# Substitutions in a minibinder against a DinB-like protein

The target is a DinB-like domain-containing protein from Paenibacillaceae.

Target sequence: MSDKMVAVLRRQFEPSLEMLQQLVEAGPDELWLDTKQKYWKHIFHTATSMKFWFRLQKEEEFIIPDFGRDITEALDEDCTDYPTKEEMTNYIQDIAGVARTFLDQLTDDNVLDPCVLFAEITKMDVVLMQIRHVQHHVGYCNSILNSNALEAVKWV

Starting binder: MSRESRRERRRRRRRFERRLARLRERGEKYPPPLRAFAERAFEEGERITLALIFDAIDGYEEGLNDEEAFAFAMLVIRILQTKRQLAEL

All structures and outcomes here are computed predictions, not laboratory measurements.

## Round 1: E67R and I77V

On binder helix 4, E67 grazes target H45 and H133, while I77 rests against target F62 and I64. The binder with both substitutions is predicted to underperform the starting design, the initial running best. R67 finds no lasting partner. V77 keeps its neighbours, but packing loosens at binder F70, M74 and Q81. Either substitution could be responsible.

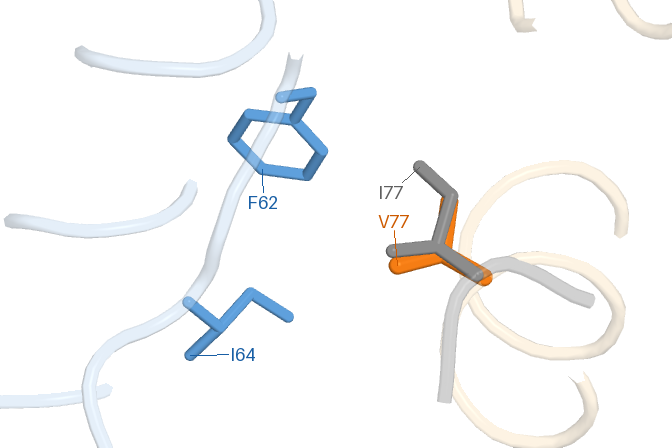
I77V beside target F62 and I64, with the old side chain gray, the new one orange and target residues blue. Throughout, dashed lines are the polar contacts of just the one model drawn; only those that persist from model to model count as bonds in the text.

## Round 2: D55T

D55, on binder helix 3, forms a salt bridge with target K58. With D55T, predicted binding deteriorates sharply. The variant cannot be placed reliably on the target, so contacts offer no explanation. Losing the charge or putting a β-branched residue in the helix might contribute.

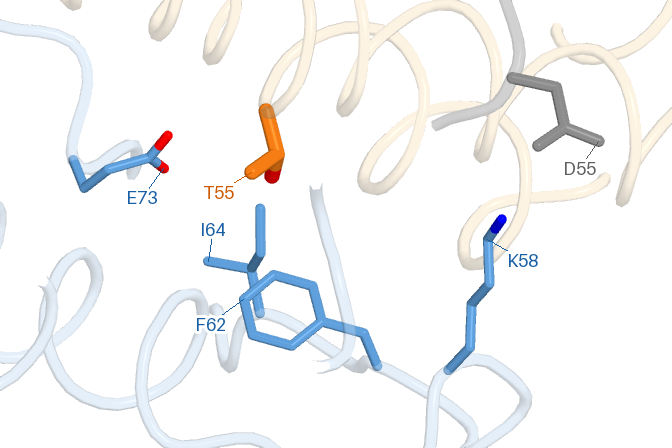
D55T laid onto the earlier design's pose, with target K58, F62, I64 and E73.

## Round 3: I77L and R78F

Binder I77 touches target F62 and I64, and neighbouring R78 pairs with target E73 and E77. Together, the substitutions probably impair binding. L77 retains only F62, F78 leans on target T72, and the bridge from binder R84 to target E61 disappears. Poorer hydrophobic fit and lost charge pairing are both plausible causes.

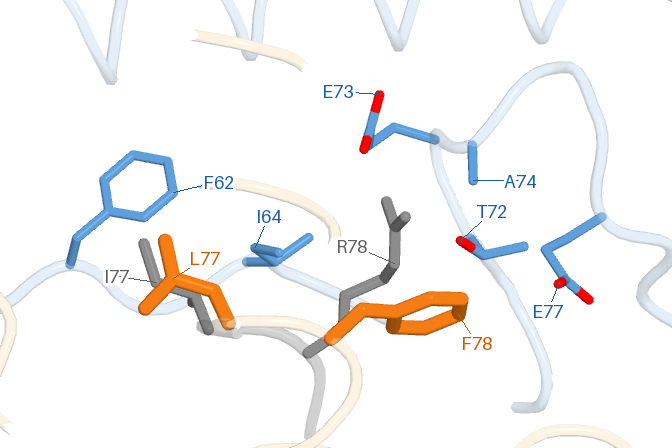
I77L and R78F with target F62, I64, T72, E73 and E77.

## Round 4: D55E

This substitution lengthens the binder acid that pairs with target K58. For the D55E variant, the predicted strength of binding persists. E55 has no lasting contact, while binder R19 and R22 gain bridges to target D66 and D70. The K58 bridge thus seems dispensable, and its loss alone is unlikely to explain D55T.

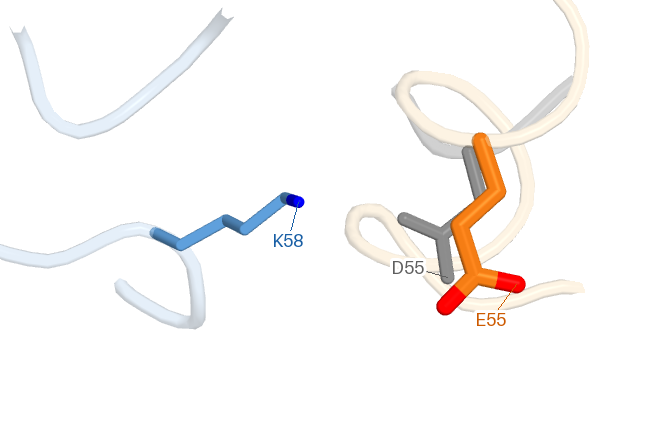
D55E near target K58.

## Round 5: F70M

F70, on binder helix 4, lies against the helical target residues H45, T48, S49 and F52. If we introduce F70M, we can expect steady binding. M70 keeps S49 and F52 and trades the others for target W53, suggesting that a flexible hydrophobic chain can stand in for the ring. The running best is unchanged.

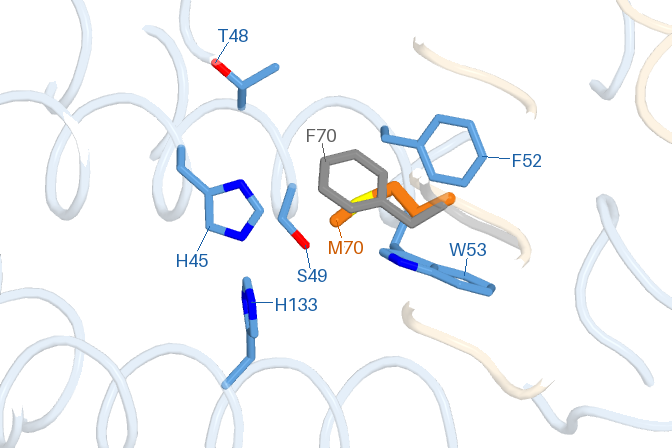
F70M with target H45, T48, S49, F52 and W53.

## Round 6: D58N and I77N

Binder D58 touches target F118, and binder I77 covers target F62 and I64. The doubly substituted binder is predicted to fall short of the running best. N58 keeps F118 and adds a hydrogen bond to the target L117 backbone, while N77 loses I64. A polar amide probably suits this hydrophobic patch poorly, though its effect is not isolated.

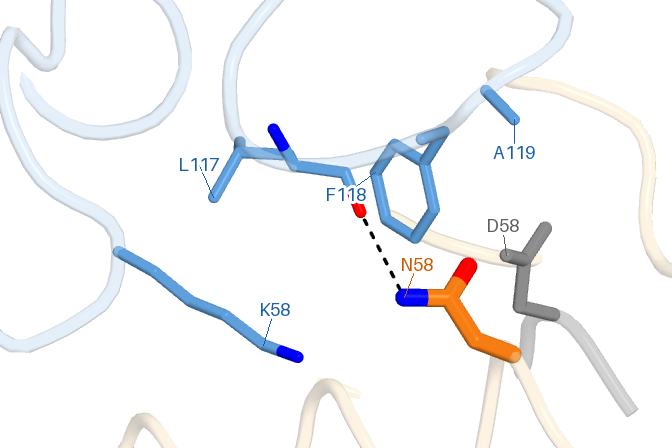
D58N with target K58, L117, F118 and A119.

## Round 7: G27A and Y30F

Neither G27, on binder helix 1, nor Y30, in the following loop, makes sustained contact with the target. With both replaced, modelled binding holds steady. The new residues also stay clear of the target, which probably explains the tolerance.

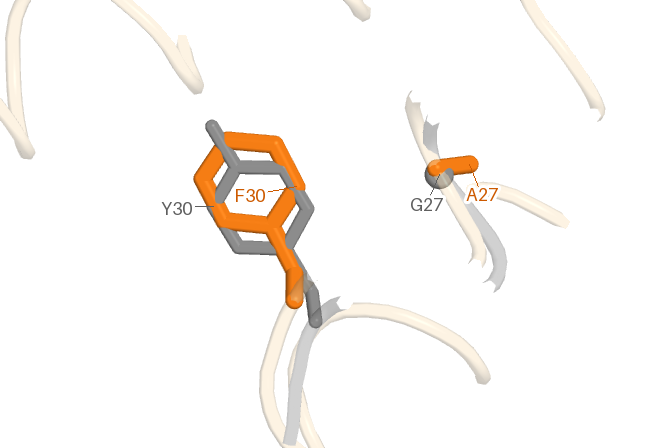
G27A and Y30F, with no target residue close enough to draw.

## Round 8: I57P

I57, on binder helix 3, sits against target F118. I57P is predicted to impair binding. Proline loses that contact, as does binder F54, and binder D66 leaves target W53. Binder Y60 now reaches target F118, E120 and I121, apparently without compensating. Proline lacks a backbone NH and may distort the helix.

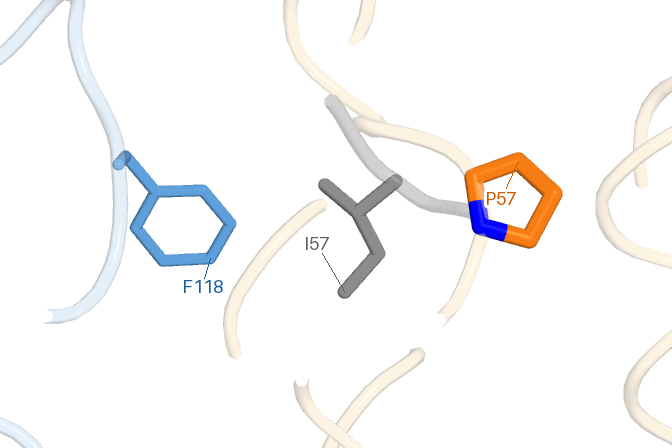
I57P beside target F118.

## Round 9: I57T and D58I

Binder I57 and D58 both touch target F118. For this variant, the computed strength of binding shrinks. Both new residues still reach F118, but binder Q81 loses its packing against target I63 and I64. The local contacts do not explain the decline, and neither substitution can be singled out.

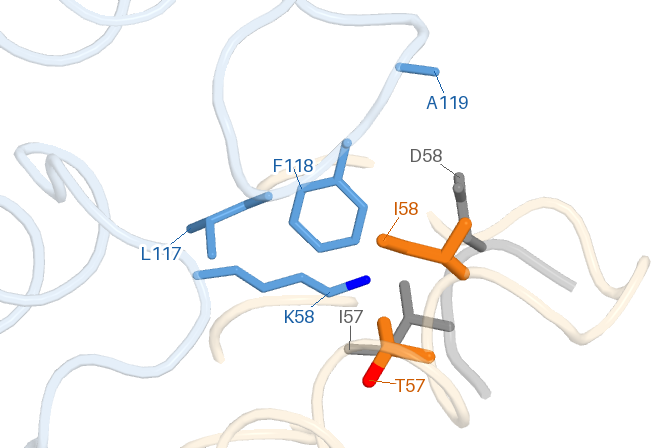
I57T and D58I with target K58, L117, F118 and A119.

## Round 10: I77V

Here binder I77, which rests on target F62 and I64, is shortened alone. With I77V, we can expect looser binding. Valine reaches both partners, and binder R78 gains a hydrogen bond to the target I71 backbone. Isoleucine's extra carbon probably fills the patch better, consistent with the declines in rounds 1, 3 and 6.

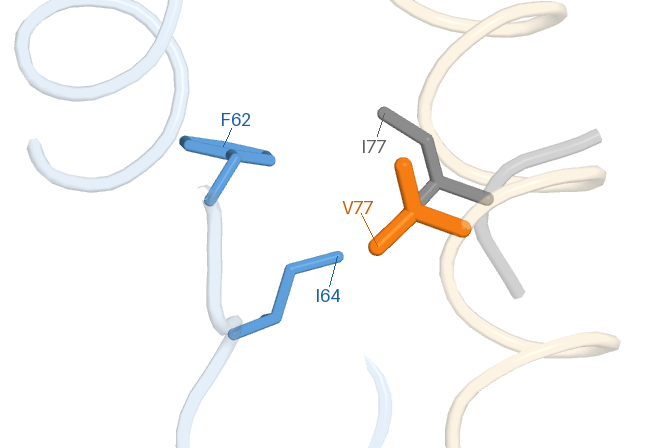
I77V with target F62 and I64.

## Round 11: R15H

R15, on binder helix 1, lies against D70 in a target loop. The binder with R15H is predicted to match the running best. Histidine preserves the contact, suggesting that arginine's positive charge is not required here.

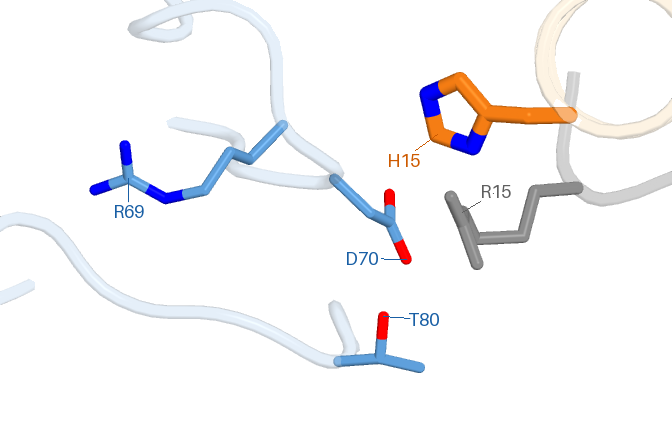
R15H with target R69, D70 and T80.

## Round 12: R15M

Binder R15, alongside target D70, now becomes methionine. Predicted binding improves over the running best, and R15M is carried forward. M15 touches both R69 and D70 of the target. Binder R19 swaps its bridge from target D70 to D66 and hydrogen-bonds to the R69 backbone. A long, uncharged chain may fit beside target R69 better than either arginine or the shorter histidine.

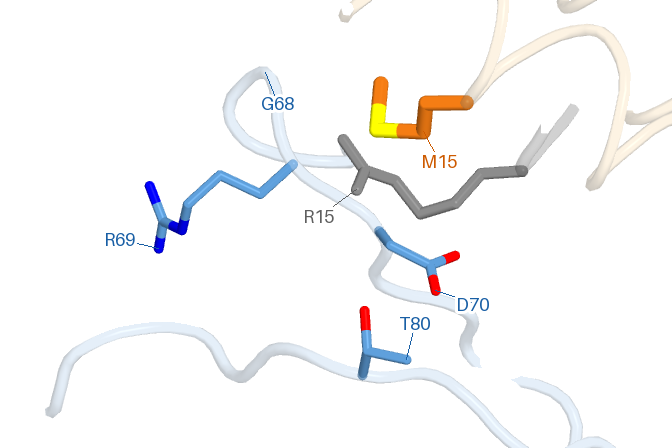
R15M with target G68, R69, D70 and T80.

## Round 13: A73Y

A73, on binder helix 4, sits against target F52. Added to the R15M design, A73Y probably impairs binding. Tyrosine keeps F52, reaches target F62 and hydrogen-bonds to target R55, but binder M74 loses F52 and binder Q81 no longer nestles against target I64. The ring may crowd its neighbours out of position.

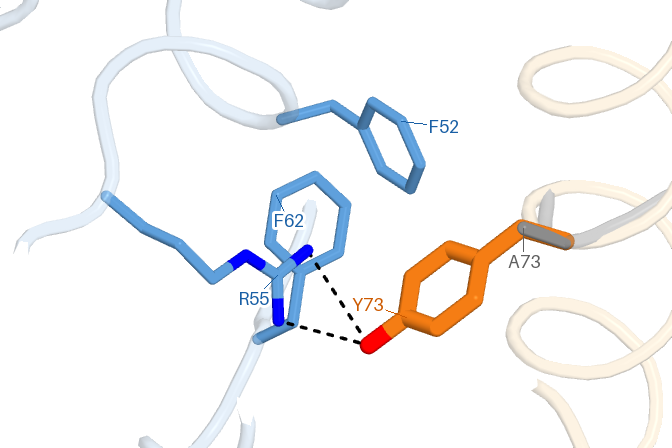
A73Y with target F52, R55 and F62.

## Round 14: A51S and M74A

A51, on binder helix 3, touches target K58 and makes a backbone hydrogen bond to target E59. Binder M74 contacts target F52, F62, I64 and E73. For this variant, the predicted strength of binding grows, and both substitutions join the running best. S51 adds a side-chain hydrogen bond to E59, A74 only brushes I64 and E73, and binder E67 settles against target H133. The new bond or relief of crowding could help, but their contributions are not separated.

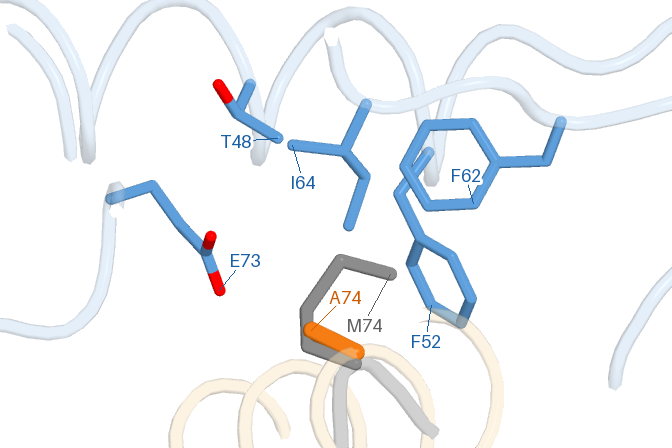
M74A with target T48, F52, F62, I64 and E73.

## Round 15: S51D

Binder S51 hydrogen-bonds to target E59 through both backbone and side chain. If we introduce S51D, we can expect steady binding. D51 gives up these bonds and brings a like charge near E59, but touches target K58, whose positive charge may compensate. The serine bond therefore seems nonessential, although S51 remains in the running best.

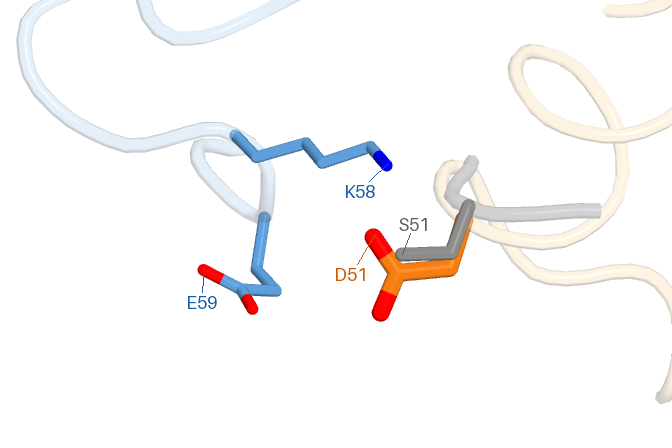
S51D with target K58 and E59.

## Final design

The overall best carries R15M, A51S and M74A. Its interface is confidently modelled, and its predicted binding is far better than that of the start.

Final binder: MSRESRRERRRRRRMFERRLARLRERGEKYPPPLRAFAERAFEEGERITLSLIFDAIDGYEEGLNDEEAFAFAALVIRILQTKRQLAEL

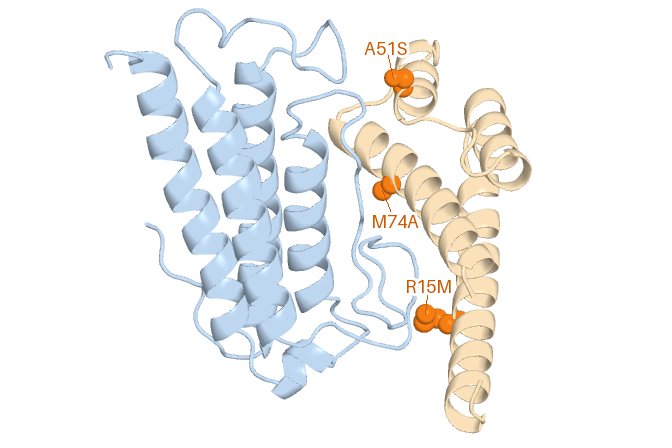
The final complex, with the target pale blue, the binder pale orange and side chains that differ from the start as orange spheres.

## What the predictions favor

The modelled interface centres on hydrophobic contacts. Binder F54 and I57 meet target F118, while binder F70 and A73 meet target F52. The predictions favor isoleucine at binder position 77, against target F62 and I64. They accept phenylalanine or methionine at 70 and prefer alanine to tyrosine at 73. Alanine at 74 is favored together with serine at 51, though aspartate also serves at 51.

Around this core, binder R19, R22, R26 and R78 pair with the acidic target loop spanning D66 to E77, and methionine is preferred at binder position 15, beside target R69. Either acid suits binder position 55. The predictions disfavor threonine there most strongly, and also proline at 57, valine at 77, and the pairs I77L with R78F, D58N with I77N, and I57T with D58I. Extra contacts alone do not ensure better predicted binding, particularly when existing packing is displaced.